# A nanobody against the MTTase N-terminal domain

The starting design is a 124-residue nanobody that lays its CDR3 loop along a strand of its target, the MTTase N-terminal domain of tRNA-2-methylthio-N(6)-dimethylallyladenosine synthase from Christiangramia forsetii. All structures and binding outcomes here are computed predictions, not laboratory measurements.

Target: RKLFIESYGCAMNFSDSEIVASILSKEGFNTTQNLEEADLVLVNTCSIREKAEQTVRKRLEKYNAVKRINPGMKVGVLGCMAERLKDKFLEEEKIVDLVVGPDAYKDLPNLINEVEE

Starting design: QVQLVESGGGLVQAGDSLRLACAASGITSDNYDMGWFRQAPGKEREYIARITVIDGRTYYADSVKGRYTISRDNAKNTAYLQMNSLKPEDTANYYCAAIVLKETPHFTIIKTYWGQGTQVTVSS

Predicted complex (target, then binder):
Amino acid sequence: RKLFIESYGCAMNFSDSEIVASILSKEGFNTTQNLEEADLVLVNTCSIREKAEQTVRKRLEKYNAVKRINPGMKVGVLGCMAERLKDKFLEEEKIVDLVVGPDAYKDLPNLINEVEE
Amino acid sequence: QVQLVESGGGLVQAGDSLRLACAASGITSDNYDMGWFRQAPGKEREYIARITVIDGRTYYADSVKGRYTISRDNAKNTAYLQMNSLKPEDTANYYCAAIVLKETPHFTIIKTYWGQGTQVTVSS
């Protein structure tokens, strides 16, 4: 399974993304730099800046376009911003399958399996 | 098995009103929203309105704000969309959605179920 992961907002998100990539690597995920190959897309973001929110929403539009070609692809939003933006994600054409705060990153393999079922 | 059945579509004239209904069955969670989307020929599916099951809050797309009202009858598991002052550009296939949330303080899983759609055609 292929993982595409990117981070926006603050420096702590980049460190958390390395932790997430390590957890998922142990569960058989390999990272890819090509979004069109991804089985799982994760975007890690911080909720403290309006510009970071706009950037994430533009990335979600891109993921939506890829998901129309690859409908098995799952999309997750990580980080503290994720819960604050949930209502806005629900207004879009439901491309977000999973929203995960930092305390649940250890559970990601199980959460992803549940989403894929 | 989740089933969503839309009804109330049809052909109307500009300025008319129309009321859509969506009956839901088979949803085992008590934490879900119901919503309406539409798709005009050659266009992407567009969000219209959403109502939460828990506290009944409503949300509307700017394109329909002030003209459409979403409501819900929890006893019947049915959502309604009242559409007023209809315009030819409102012509589309209207889809009901059930947005089932599995929420904890640490994560949310989002699963969306779709109805088959009901056609609304507004003539000038």

Numbering is sequential along each chain and follows no antibody scheme. Binder His106, Thr108 and Ile110 form backbone hydrogen bonds with target Gly101, Val99 and Asp97, respectively. Between them, Phe107 rests on target Val100 and Leu111, and Ile109 on target Glu114 and Val115. Salt bridges join binder Glu44, Lys102 and Glu103 to target Arg68, Glu114 and Lys86.

Each trial mutates the running best, initially this design.

## CDR3 and the helix around target Leu90

Trial 1 puts glutamine in place of Glu103, which is predicted to make the binder less potent than the running best. Glutamine has a similar size but lacks the charge that pairs with target Lys86. The variant has no reliable pose, perhaps because that salt bridge helps position the loop.

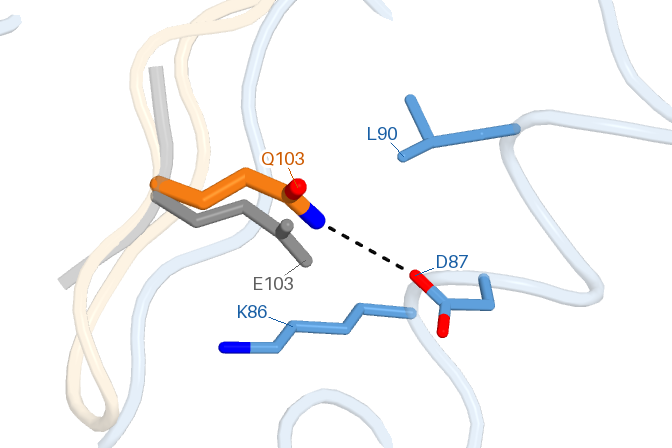
Glutamine (orange) in place of binder Glu103 (gray), with target Lys86, Asp87 and Leu90 in blue. Only one of the repeated predictions is pictured each time, with dashes for its possible hydrogen bonds; some don't hold up in repeat predictions, and the text doesn't count them.

With lysine in place of Ile110 in trial 2, computed affinity is lower than that of the running best. Isoleucine lies against target Val96 and Asp97, whereas the variant's placement is uncertain. Despite the nearby aspartate, this site may prefer a hydrophobic side chain to a flexible, charged one.

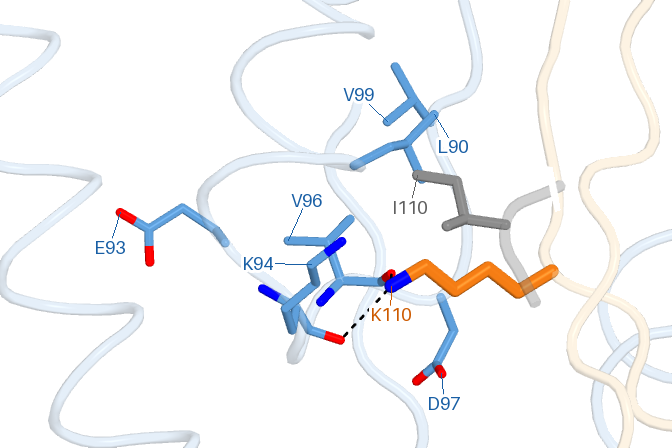
Lysine in place of Ile110, with target Lys94, Val96 and Asp97.

Trial 3, tryptophan in place of Leu101, loses heavily to the running best on predicted affinity. Leucine only grazes target Leu90, and the variant settles into no convincing pose. The large indole may disturb the loop, but so slight a contact does not explain the loss.

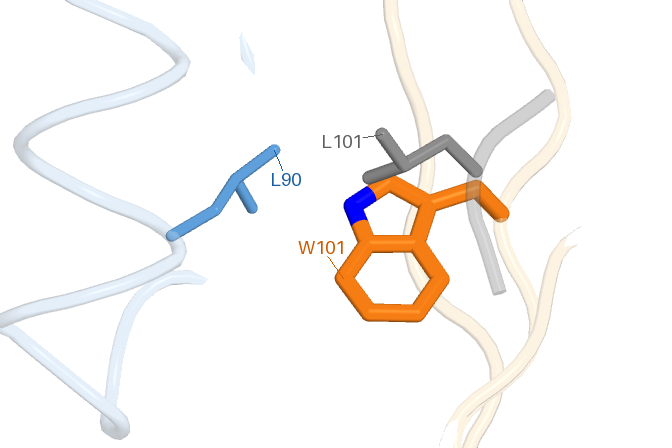
Tryptophan in place of Leu101, with target Leu90.

In trial 4, with phenylalanine in place of Arg50 in CDR2, modelled binding falls far short of the running best. Arginine leans on target Leu90, between acidic Asp87 and Glu91. The variant cannot be placed confidently, suggesting that a nonpolar ring suits these surroundings poorly.

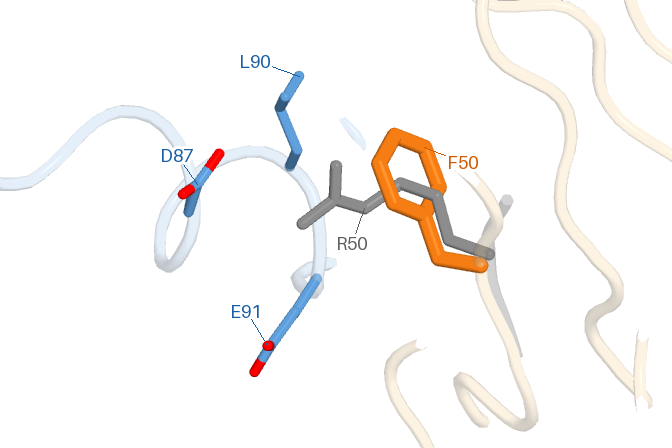
Phenylalanine in place of Arg50, overlaid on the earlier pose, with target Asp87, Leu90 and Glu91.

Arginine in place of Glu103, in trial 5, is expected to weaken binding relative to the running best. A like charge replaces the partner of target Lys86, and no dependable pose emerges. Together with the glutamine result, this points to a preference for an acid here.

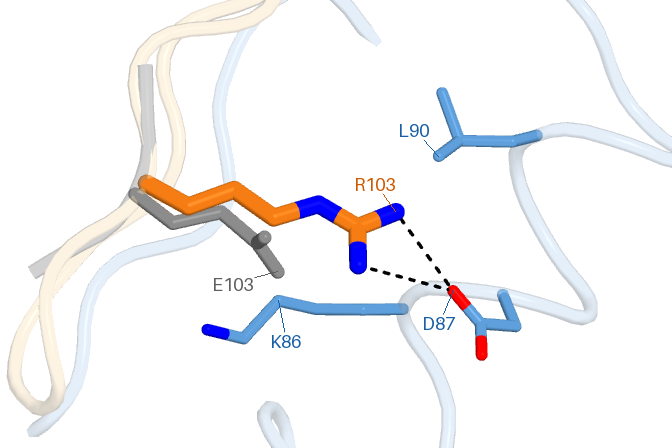
Arginine in place of Glu103, with target Lys86, Asp87 and Leu90.

Trial 6 puts histidine in place of Ile110, and predicted affinity is far below that of the running best. The isoleucine's fit against target Val96 and Asp97 gives way to an uncertain pose. Like lysine, the polar ring is probably a poor substitute for a branched hydrocarbon.

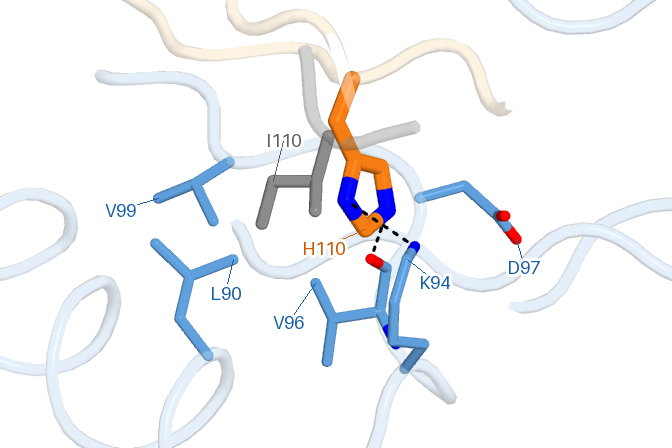
Histidine in place of Ile110, with target Val96, Asp97 and Val99.

Trial 7, histidine in place of Asp33 in CDR1, wins by a wide margin over the running best on computed affinity. Both side chains merely brush target Leu90, but elsewhere binder Phe37 now meets target Lys94, and binder Arg50 forms a salt bridge with target Glu91. Removing a negative charge may free that arginine to engage the helix. His33 is carried forward.

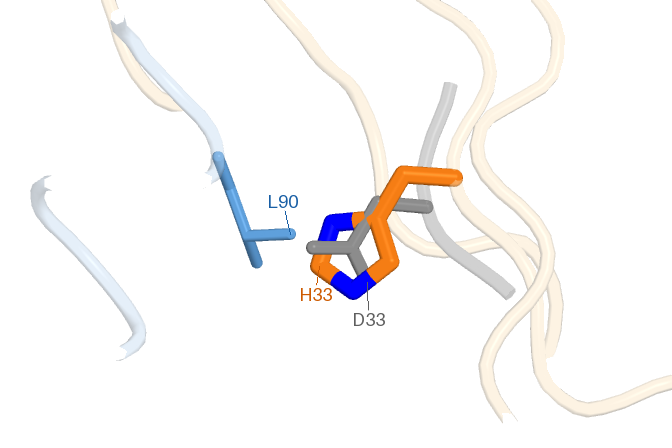
Histidine in place of Asp33, with target Leu90.

With tyrosine in place of Arg50 in trial 8, predicted binding greatly underperforms the new running best. Tyrosine still touches target Leu90 and Glu91 but cannot form the salt bridge. Surrounding contacts shift, and binder Phe37 leaves target Lys94. As with phenylalanine, a ring apparently cannot stand in for the charge.

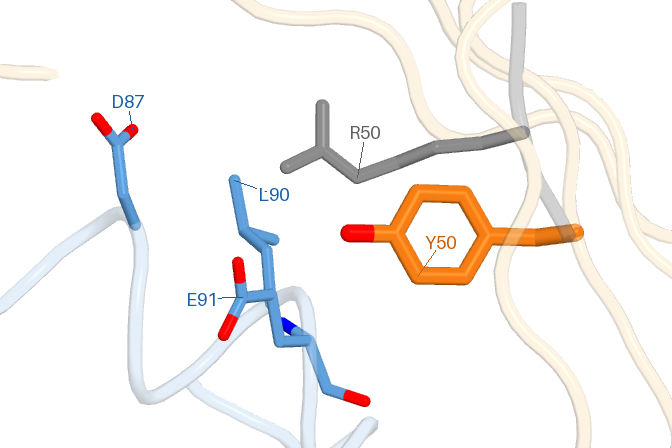
Tyrosine in place of Arg50, with target Asp87, Leu90 and Glu91.

## The paired strand and its charged flanks

Trial 9 puts tyrosine in place of Phe107, which is predicted to leave the binder about as potent as the running best. The ring keeps target Val100 and Leu111 and also reaches Ala104, with no evident benefit. Phe107 stays.

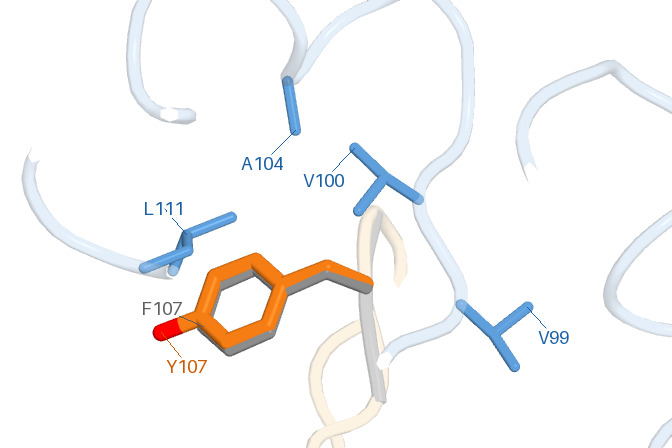
Tyrosine in place of Phe107, with target Val100, Ala104 and Leu111.

With arginine in place of Lys111 in trial 10, modelled affinity is higher than that of the running best. Lysine hydrogen-bonds to the backbone of target Glu114 and touches Val115, while arginine bonds to the backbones of both Glu114 and Glu117. The added bond plausibly outweighs losing the Val115 contact and the packing of binder Ile110 against target Asp97. Arg111 is kept.

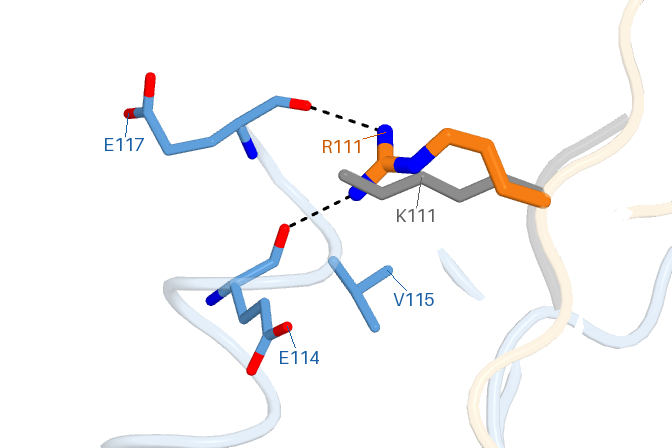
Arginine in place of Lys111, with target Glu114, Val115 and Glu117.

Trial 11, serine in place of Arg50, loses to the running best on predicted affinity. By now the arginine forms salt bridges with both target Asp87 and Glu91. Serine instead hydrogen-bonds to target Glu93 as the interface rearranges. All three replacements suggest that a long, positive side chain matters here.

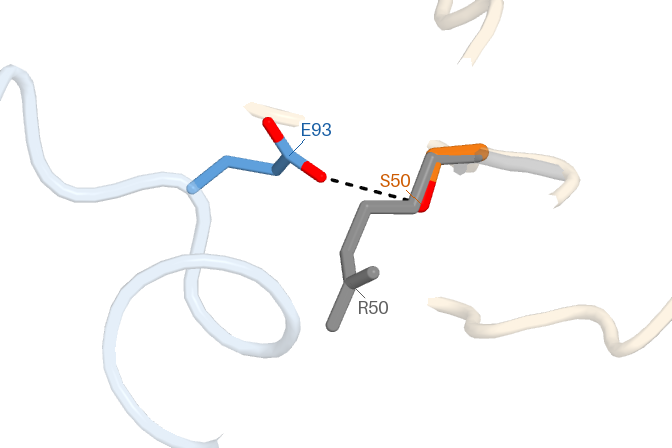
Serine in place of Arg50, with target Glu93 and the old binder overlaid on the new pose.

In trial 12, with glycine in place of His106, computed binding trails the running best. The backbone bond to target Gly101 survives, but contact with target Asp103 disappears, as does the bridge from binder Arg50 to target Asp87. Glycine's flexibility may also loosen the loop.

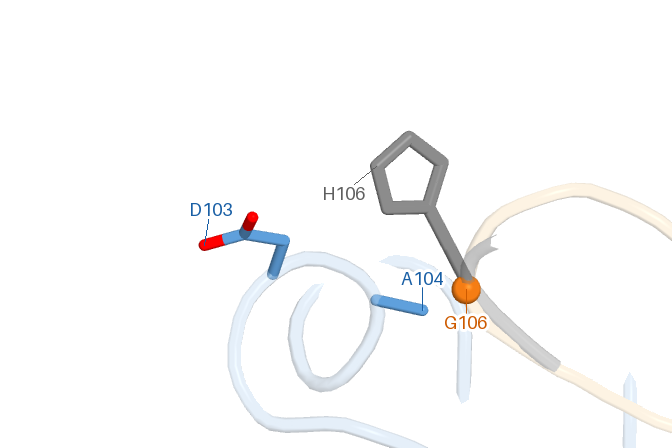
Glycine in place of His106, with target Asp103 and Ala104.

Leucine in place of Ile110, in trial 13, is expected to make the binder less potent than the running best. The backbone bond holds, but side-chain packing moves from target Leu90 to Asp97. Binder Arg50 loses its bridge to target Asp87, and binder Thr112 its hydrogen bond to target Lys94. Shape therefore seems to matter alongside hydrophobicity, and isoleucine's branch near the backbone generally favors strands.

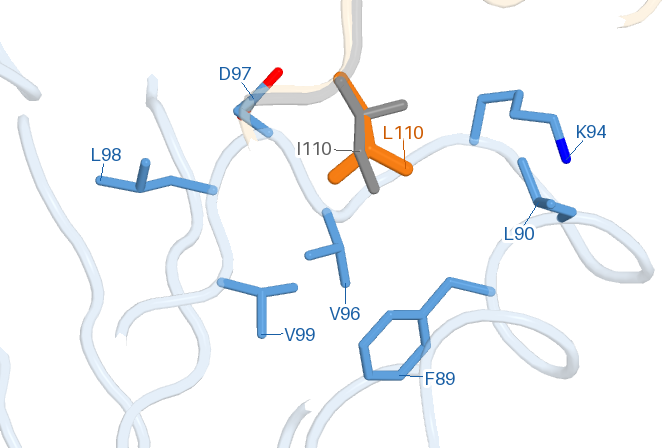
Leucine in place of Ile110, with target Leu90, Lys94 and Asp97.

## The center of the paired strand

Trial 14 puts tyrosine in place of Thr108, and predicted affinity rises above that of the running best. Tyrosine retains threonine's contact with target Lys86 and backbone bond to Val99, while adding packing against Met81, Phe89 and Val99. Binder Ile109 and Ile110 also gain target Leu98 and Phe89, respectively. The ring likely fills a hydrophobic patch beyond threonine's reach, and Tyr108 is carried forward.

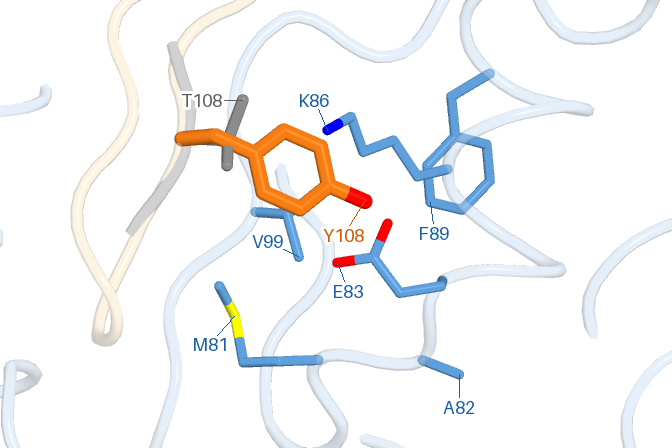
Tyrosine in place of Thr108, with target Met81, Lys86, Phe89 and Val99.

Trial 15 repeats tyrosine in place of Phe107 on this background and roughly ties the running best on computed affinity. Either ring sits on target Val100 and Leu111, although binder Tyr108 loses touch with target Phe89 in the variant. The hydroxyl again seems merely tolerated, and Phe107 remains.

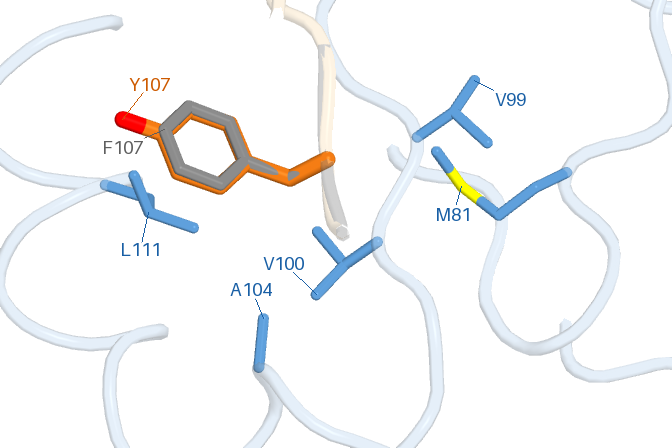
Tyrosine in place of Phe107, with target Met81, Val100 and Leu111.

With glycine in place of His106 again in trial 16, modelled binding underperforms the running best. The bond to target Gly101 persists and the Asp103 contact goes. Binder Tyr108 also parts from target Met81 and Phe89, and binder Ile109 from target Leu98, suggesting that histidine steadies its neighbors.

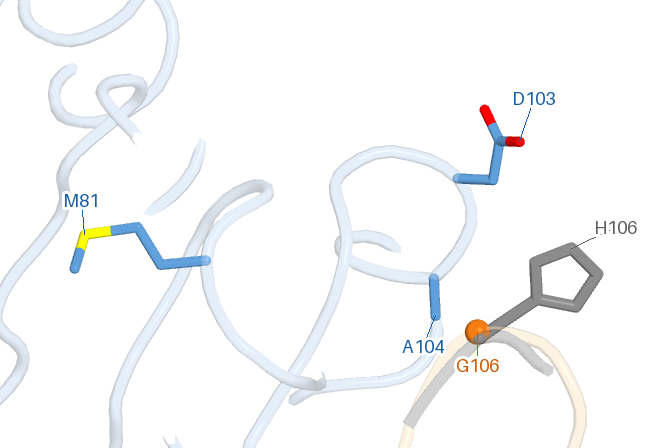
Glycine in place of His106, with target Met81, Asp103 and Ala104.

## The whole interface

The overall best is the design from trial 14, with histidine in place of Asp33, tyrosine in place of Thr108 and arginine in place of Lys111. It is predicted to bind far better than the starting design, through a confidently modelled interface.

Final design: QVQLVESGGGLVQAGDSLRLACAASGITSDNYHMGWFRQAPGKEREYIARITVIDGRTYYADSVKGRYTISRDNAKNTAYLQMNSLKPEDTANYYCAAIVLKETPHFYIIRTYWGQGTQVTVSS

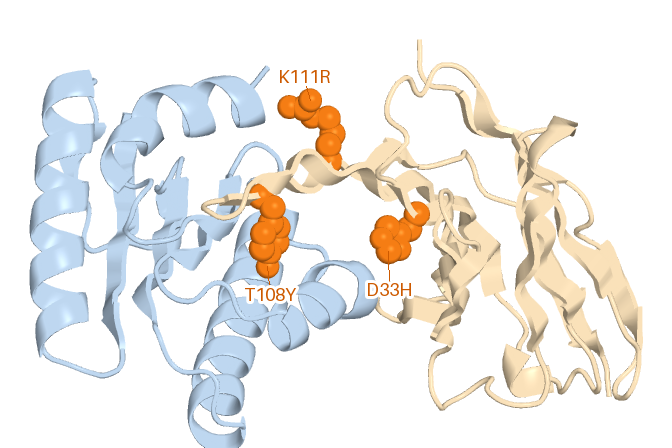
The final complex, with the target pale blue, the binder pale orange and the mutated side chains as orange spheres.

The predictions favor a CDR3 that pairs its backbone with target Asp97, Val99 and Gly101 and covers the adjacent hydrophobic surface. On the binder, that means phenylalanine or tyrosine at 107, tyrosine at 108 and isoleucine at 110, alongside the untested Ile109. Histidine at 106 and arginine at 111 appear to secure the ends of this segment.

Around target Leu90, they favor complementary charges: binder Arg50 for target Asp87 and Glu91, binder Glu103 for target Lys86, and histidine over aspartate at binder position 33. The binder mutations they disfavor are aromatic rings or serine at 50, tryptophan at 101, loss of the acid at 103, glycine at 106, and lysine, histidine or even leucine at 110.